The target is a CdiI immunity protein domain-containing protein from Thalassospira.

Target sequence: MAGGEMMVPDWPGRIVGDEGHDRIAACLVLDIQNAPEWAQIVLDRVDAIINGSEDHWEMAMNAYILKMDAAICEIAPAYEEQDEEIVWVPSLEFRAALVAWIEQIDQSTG

Starting antibody Fv, each chain numbered sequentially: VH: QVQLQESGPGLVKPSQTLSLTCSFSGFSFNIMESASGWIRQPSGKGLEWLAHIIYDDIKAYNPSLKSRLTISKDTSKNQVSLKITSVTAADTAVYFCAHNLQYQSLSQYWGQGTLVTVSS VL: DIQMTQSTSSLSASVGDRVTITCRASQSISYNLNWYQQKPGKAVKLLIYYADRLQSGVPSRFSGSGSGTDYTLTISSLQQEDFATYFCQQNFFVHPTFGQGTKLEIK

Here is the predicted structure of the unmutated complex.
Amino acid sequence: MAGGEMMVPDWPGRIVGDEGHDRIAACLVLDIQNAPEWAQIVLDRVDAIINGSEDHWEMAMNAYILKMDAAICEIAPAYEEQDEEIVWVPSLEFRAALVAWIEQIDQSTG
Amino acid sequence: QVQLQESGPGLVKPSQTLSLTCSFSGFSFNIMESASGWIRQPSGKGLEWLAHIIYDDIKAYNPSLKSRLTISKDTSKNQVSLKITSVTAADTAVYFCAHNLQYQSLSQYWGQGTLVTVSS
Amino acid sequence: DIQMTQSTSSLSASVGDRVTITCRASQSISYNLNWYQQKPGKAVKLLIYYADRLQSGVPSRFSGSGSGTDYTLTISSLQQEDFATYFCQQNFFVHPTFGQGTKLEIK
């Protein structure tokens, strides 16, 4: 969003400055954006992994590639020019952040 | 109502630089902050990805062609451009631009394509 | 690189038929598989993304399925406007690759 106002991701237990949490926040802003339909598709896949319906999935988005099993979510830069490290976070942490982001999207439109 | 239109030279001589431009119109969001790219198709053959550019000017190129490709964007004109240096007959193809919002390398919107012929 | 193979290059069918087009990846791609429709003189159209998600504006007779290395596009009741070439494409990594295409001819 050029010159526009961006929602800032916020979820219970987020620590600004933590590498994992900041990477989750970047993914929400850059790859999920203000798109509730896309956010729900991602959440449905996350829930399938966590509830055991699927063992593993991967999803390439604009800035990041997510690889997830029930315990660990890997968030890797999609492009060489991003000069970012791969980050691993608990899958439940990613889910909590995504759920909160969906609620933030709803509140910004309501 | 996003629309993409390729513009190119039609005919290019061997060893010259091929320049292509994709113009975006009909959008209600900041399309230039998403991903845009170029794909080509030689006559009767399959599709070959060439390059992508995403927000913040991050670029990716097909490794087999990387040394000859340059992708760029001009947000003030809503345009994405591709240059291919040192062209040969193998570069004769229909060139498409494509665009996506959130899902990497997904070509959600395509132009109609522009034919470029490399011939002496 | 991940190679995408569409074993059938051309397929003939009649209006009303159920048509299945298959695509195989050289390695597992975890649903990162998209389907496109190409008609002469027209922009290529995205049909299915993420293996089974229908793109907005695409008729519900189109569906996708599969997992791992094997993916399928199905047209449940073929219409005359469905004459086209269909491509699969993986986006598992930043370097997307396409299948060779399957040309669907209507008898």
């Amino acid at each position: 969003m050029a010159g526009g106002e961006m929602m800032v991701p916020d979820w219970p237990g987020r620590i600004v400055g933590d590498e994992g949490h900041d990477r989750i926040a970047a993914c929400l802003v850059l790859d999920i954006q203000n798109a509730p339909e896309w956010a729900q598709i991602v959440l449905d896949r996350v829930d399938a992994i966590i509830n055991g319906s699927e063992d593993h999935w991967e999803m390439a988005m604009n800035a990041y590639i997510l690889k997830m099993d029930a315990a660990i979510c890997e968030i890797a830069p999609a492009y060489e020019e991003q000069d970012e490290e791969i980050v691993w976070v608990p899958s439940l942490e990613f889910r909590a952040a995504l759920v909160a982001w969906i609620e933030q999207i709803d509140q910004s439109t309501g | 109502q996003v629309q993409l239109q390729e513009s190119g030279p039609g005919l290019v001589k061997p060893s010259q630089t091929l320049s292509l431009t994709c113009s975006f119109s009909g959008f209600s969001f900041n399309i230039m902050e998403s991903a845009s790219g170029w794909i080509r198709q030689p006559s009767g053959k399959g599709l070959e990805w060439l390059a992508h550019i995403i927000y913040d000017d991050i670029k990716a190129y097909n490794p087999s062609l990387k040394s000859r490709l340059t992708i760029s964007k001009d947000t003030s004109k809503n345009q994405v451009s591709l240059k291919i240096t040192s062209v040969t007959a193998a570069d004769t193809a229909v060139y498409f631009c494509a665009h996506n919002l959130q899902y990497q390398s997904l070509s959600q919107y395509w132009g109609q394509g522009t034919l470029v012929t490399v011939s002496s | 690189d991940i190679q995408m193979t569409q074993s059938t290059s051309s397929l003939s069918a009649s209006v009303g038929d159920r048509v299945t087009i298959t695509c195989r990846a050289s390695q597992s791609i975890s649903y990162n598989l998209n389907w496109y429709q190409q008609k002469p003189g027209k922009a290529v159209k995205l049909l299915i993304y993420y293996a089974d998600r229908l793109q907005s504006g695409v008729p519900s007779r189109f569906s996708g399925s599969g997992s791992g290395t094997d993916y399928t596009l199905t047209i449940s009741s073929l219409q005359q406007e469905d004459f086209a070439t269909y491509f699969c494409q993986q986006n598992f990594f930043v370097h997307p690759t396409f299948g060779q295409g399957t040309k669907l001819e209507i008898k």

All structures here are predicted, and every verdict on binding is computed from them rather than measured.

Does heavy Gln104Ala, in CDR-H3, hold the target more firmly than the starting design does? No, about as firmly, by prediction. Glutamine only grazes target Ala60, Met61 and Asn62, while alanine rests against Asn62 and hydrogen-bonds to it through the backbone. The long side chain seems dispensable, and the start remains the running best.

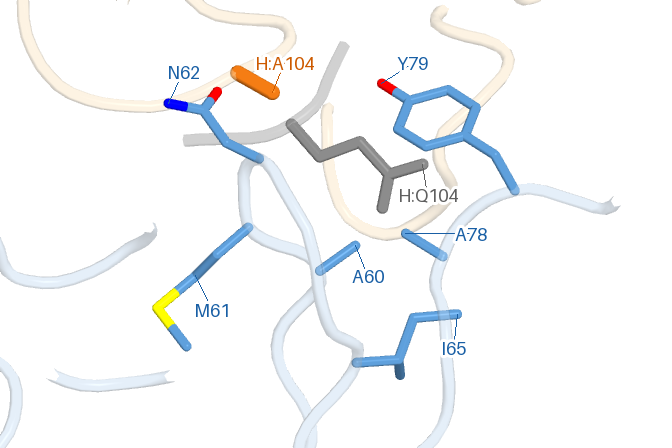
Heavy Gln104Ala near target Ala60, Met61 and Asn62, with the old side chain gray, the new one orange and target residues blue. The close-ups each come from a single predicted structure, whose polar contacts are dashed; only those that persist from model to model count as bonds in the text.

Does light Ser30Lys, in CDR-L1, undermine the running best? Yes, predicted binding suffers. Serine lies against target Glu58, so a positive charge might look attractive, but the mutant cannot be placed reliably. Lysine may be too long for the space.

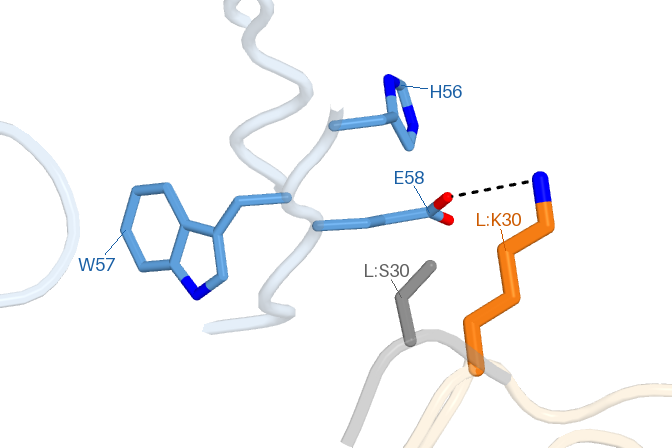
Light Ser30Lys with target His56, Trp57 and Glu58.

Does heavy Gln104Trp make a weaker binder? Not weaker, just about equivalent in the model. Glutamine's faint touch on target Ala60, Met61 and Asn62 disappears, tryptophan finds no lasting partner, and heavy Asn100 loses its hydrogen bond to target Asn62. Apparently these contacts contribute little here.

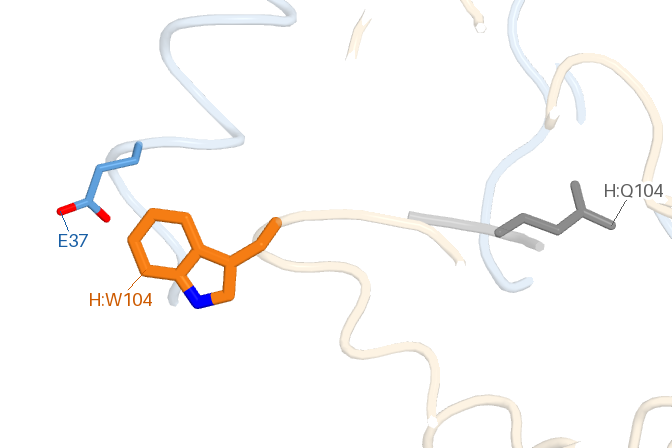
Heavy Gln104Trp with target Glu37, the old binder superimposed on the new pose.

Would light Phe92Tyr, in CDR-L3, help or hurt? Neither, really, the prediction says. Both rings lie against target Glu58, and tyrosine adds a hydrogen bond to it, while heavy Gln104 gains one to the backbone of target Met61. These bonds may only repay the cost of displacing water.

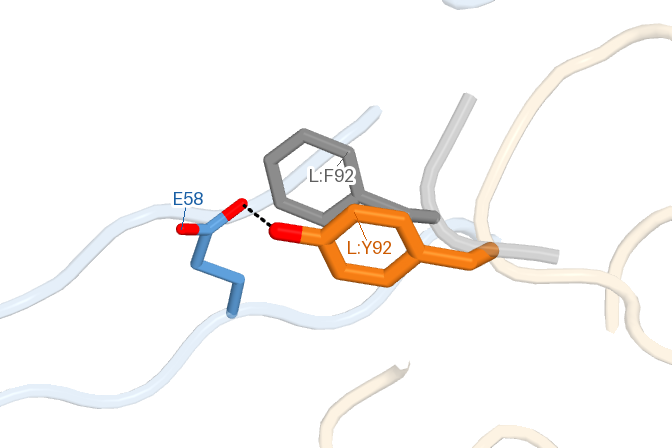
Light Phe92Tyr with target Glu58.

What is the effect of heavy Ile58Tyr, in CDR-H2, on predicted binding? Positive. Isoleucine touches target Tyr79 and Gln82, and the broader ring also reaches Glu81, which may suit this loop better. Hydrogen bonds form from the heavy Lys59 backbone to target Glu81 and from light Tyr31 to target Glu54, although heavy Ala60 leaves target Tyr79 and heavy Asn100 loses its bond to target Asn62. This mutant becomes the running best.

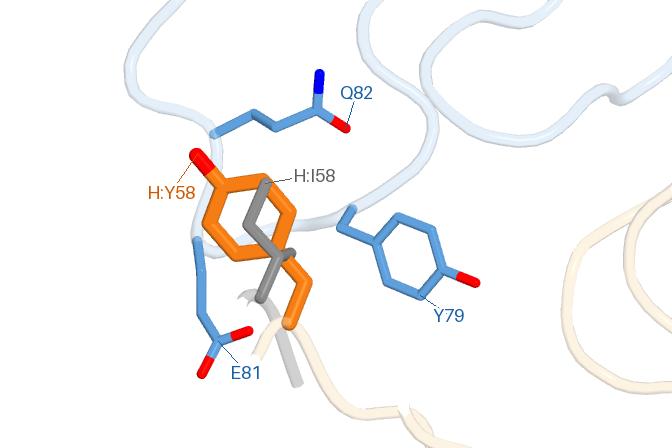
Heavy Ile58Tyr with target Tyr79, Glu81 and Gln82.

Is the light Asn32Tyr mutant predicted to bind more strongly? No, far more weakly. This CDR-L1 asparagine hydrogen-bonds to the backbone of target Glu58, in a strand. With tyrosine, no trustworthy arrangement emerges, suggesting that a bulky ring cannot replace a short amide so near the target's main chain.

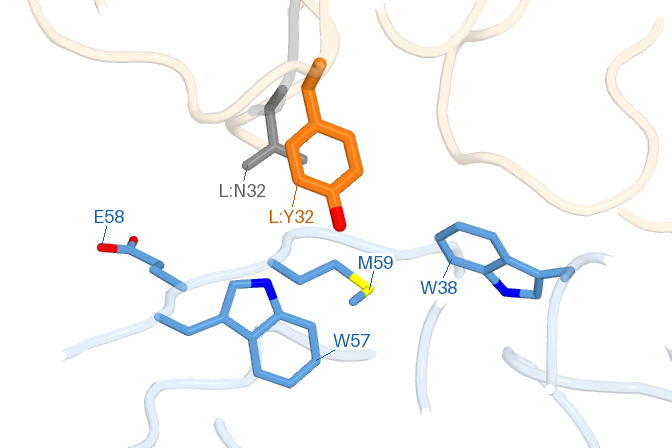
Light Asn32Tyr with target Trp38, Trp57, Glu58 and Met59.

Does light Phe92Ser leave the target more firmly bound? Yes, more firmly, as modelled. Ring packing against target Glu58 gives way to a hydrogen bond, light Ser30 settles against the same glutamate, and heavy Lys59 gains a salt bridge to target Glu81. Since tyrosine also bonded there without benefit, serine's small size probably matters. The substitution is carried forward.

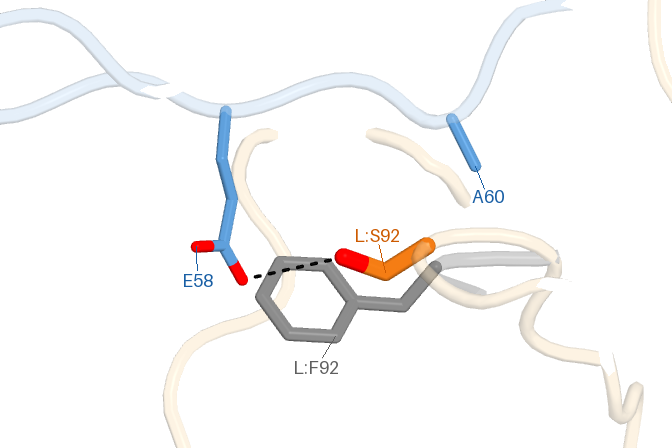
Light Phe92Ser with target Glu58 and Ala60.

Does heavy Tyr55Phe, in CDR-H2, undermine what the running best does well? No, it is predicted to keep pace. Tyrosine has no consistent partner here, whereas phenylalanine meets target Leu30, Asn62 and Ala63. Heavy Gln104 stops packing against target Asn62, perhaps cancelling the gain. Tyrosine stays.

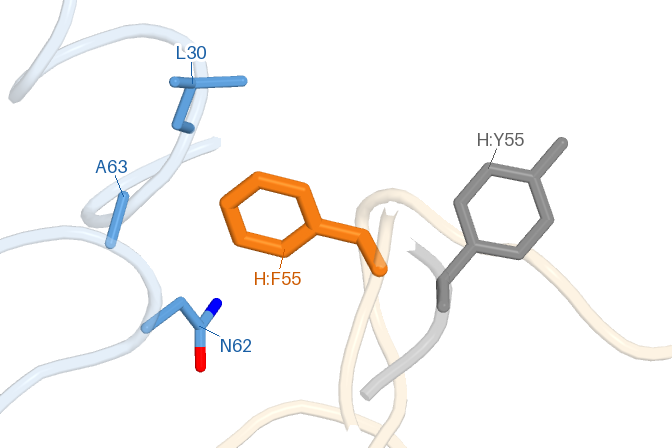
Heavy Tyr55Phe with target Leu30, Asn62 and Ala63.

Might heavy His52Gly, also in CDR-H2, make a weaker binder? Yes, a far weaker one, by prediction. Histidine both presses against and hydrogen-bonds to target Tyr79, and glycine does neither. Heavy Glu33 also loses its contact with target Gln33, heavy Lys59 its salt bridge, and heavy Gln104 its backbone bond to target Asn62. The histidine seems to anchor the wider interface.

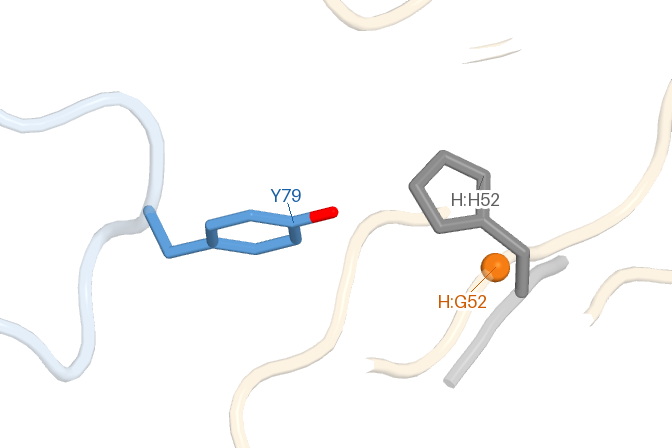
Heavy His52Gly with target Tyr79.

Would light Val94Phe, in CDR-L3, help or hurt? Hurt, according to the model. Valine fits against target Ala78 and Tyr79, while phenylalanine merely brushes Ala78. Although heavy Tyr103 gains contact with target Met61, the compact branched side chain appears to suit this spot better.

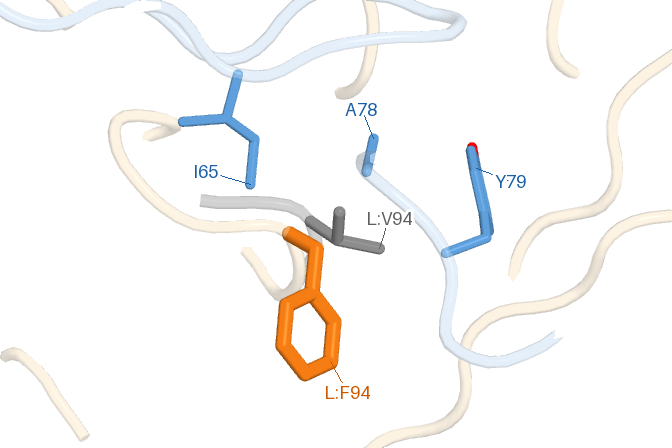
Light Val94Phe with target Ile65, Ala78 and Tyr79.

What is the computed effect of heavy Gln104Gly on binding? Strongly negative. In the running best, glutamine lies against target Ala60, Met61 and Asn62, with a backbone hydrogen bond to Asn62. Glycine hardly reaches them, and the binder shifts, losing the heavy Glu33 contact with target Gln33, the heavy Lys59 salt bridge and a bond from light Tyr31 to target Arg45. Alanine and tryptophan are tolerated in the starting design, so glycine's flexibility may be responsible, though the backgrounds differ.

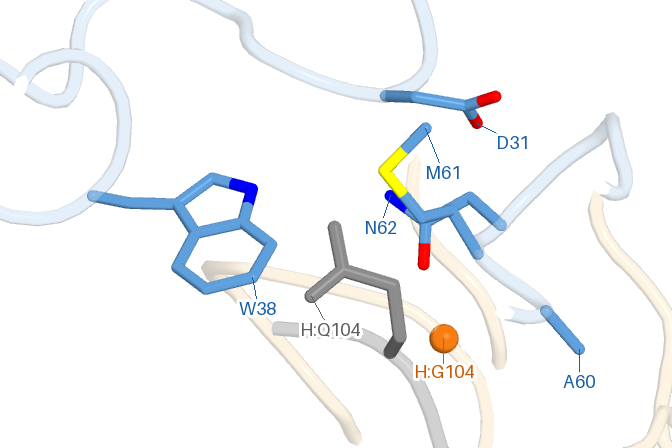
Heavy Gln104Gly with target Ala60, Met61 and Asn62.

Is the heavy Asp56Leu mutant predicted to bind more strongly? Yes, far more strongly. This CDR-H2 aspartate makes no stable contact, whereas leucine nestles against target Leu30 and Ala63, a nonpolar patch that plausibly prefers hydrocarbon to charge. Heavy Tyr55 gains hydrogen bonds to target Gln33 and the Leu30 backbone, while heavy Gln104 loses its backbone bond to target Asn62. This becomes the running best.

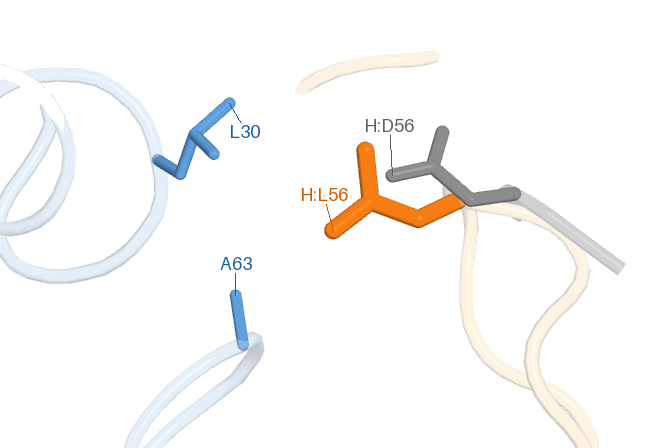
Heavy Asp56Leu with target Leu30 and Ala63.

Does light Tyr49Leu, in the framework, hold the target more firmly? No, less firmly, as computed. Tyrosine hydrogen-bonds to target Glu37 and leans on Trp38, both in a helix. Leucine only skims Trp38, and heavy Leu56 loses touch with target Ala63. Ring and hydroxyl probably both contribute.

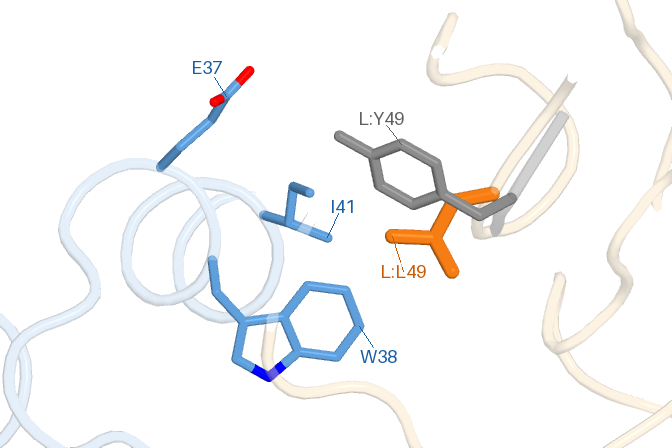
Light Tyr49Leu with target Glu37, Trp38 and Ile41.

Does heavy Ile54Asn, in CDR-H2, undermine the running best? No, predicted binding keeps pace. Packing against target Tyr79 is exchanged for a hydrogen bond to the target's Asn62 backbone, while heavy Leu56 and Tyr58 pick up target Asn62 and Ala63, respectively. The trade looks even, and isoleucine stays.

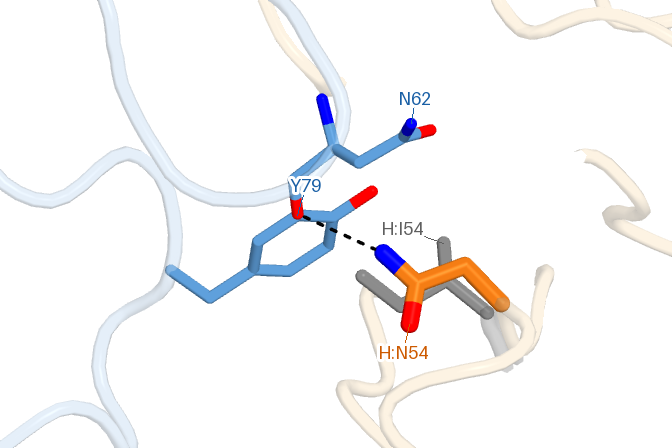
Heavy Ile54Asn with target Asn62 and Tyr79.

Is the binder weaker with heavy Gln102Asn, in CDR-H3? Not weaker, just comparable in prediction. Glutamine grazes target Gln33 and Ala35, while the shorter amide sits against Trp38. Heavy Leu56 loses contact with target Leu30, possibly offsetting this, and the substitution is not kept.

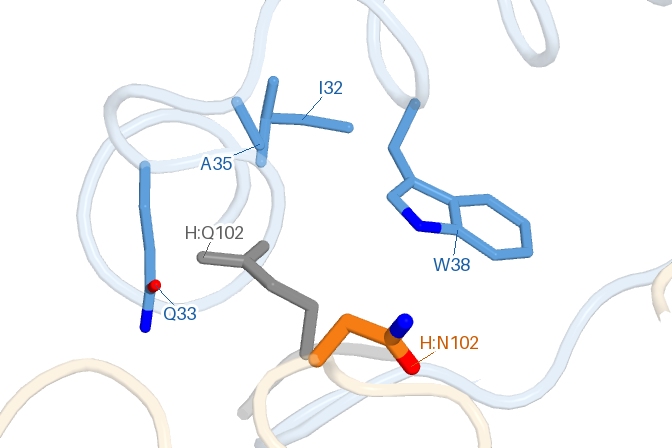
Heavy Gln102Asn with target Gln33, Ala35 and Trp38.

Would heavy Tyr55Phe help or hurt now that its neighbor is leucine? Neither, the model says. Both rings touch target Asn62, but phenylalanine gives up the hydrogen bonds to target Gln33 and the Leu30 backbone. The contacts do not explain why this costs so little. The running best stands.

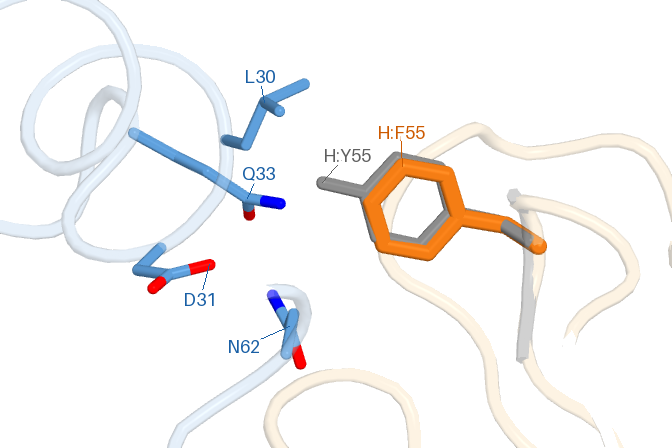
Heavy Tyr55Phe with target Leu30, Asp31, Gln33 and Asn62.

The best design overall combines heavy Asp56Leu/Ile58Tyr with light Phe92Ser and is predicted to bind far better than the start.

Final sequence: VH: QVQLQESGPGLVKPSQTLSLTCSFSGFSFNIMESASGWIRQPSGKGLEWLAHIIYLDYKAYNPSLKSRLTISKDTSKNQVSLKITSVTAADTAVYFCAHNLQYQSLSQYWGQGTLVTVSS VL: DIQMTQSTSSLSASVGDRVTITCRASQSISYNLNWYQQKPGKAVKLLIYYADRLQSGVPSRFSGSGSGTDYTLTISSLQQEDFATYFCQQNSFVHPTFGQGTKLEIK

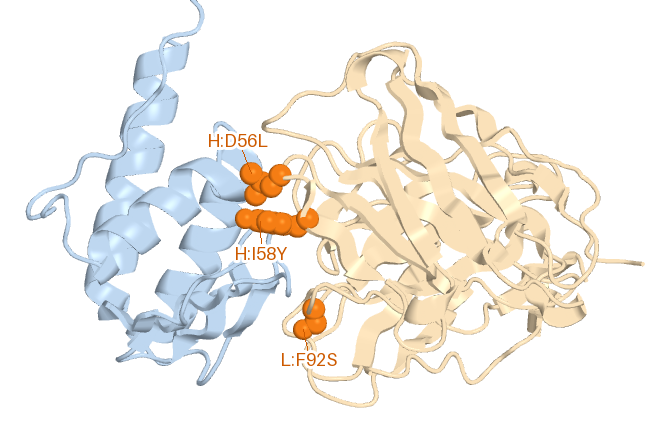
The final complex, with the target pale blue, the binder pale orange and side chains that differ from the start as orange spheres.

So what does this target want from a binder? The predictions favor a CDR-H2 with nonpolar leucine at heavy 56 against target Leu30 and Ala63, a broad tyrosine at heavy 58 along target Tyr79, Glu81 and Gln82, and histidine at heavy 52 bonding to target Tyr79. They favor small polar side chains at light 30, 32 and 92 around target Glu58, compact valine at light 94, and tyrosine at light 49 beside target Glu37 and Trp38.

Heavy 54, 55 and 102 tolerate the substitutions tried, and an added hydrogen bond alone promises no gain. The predictions argue against glycine at heavy 52 or 104, leucine at light 49, and long or bulky side chains at light 30, 32 or 94.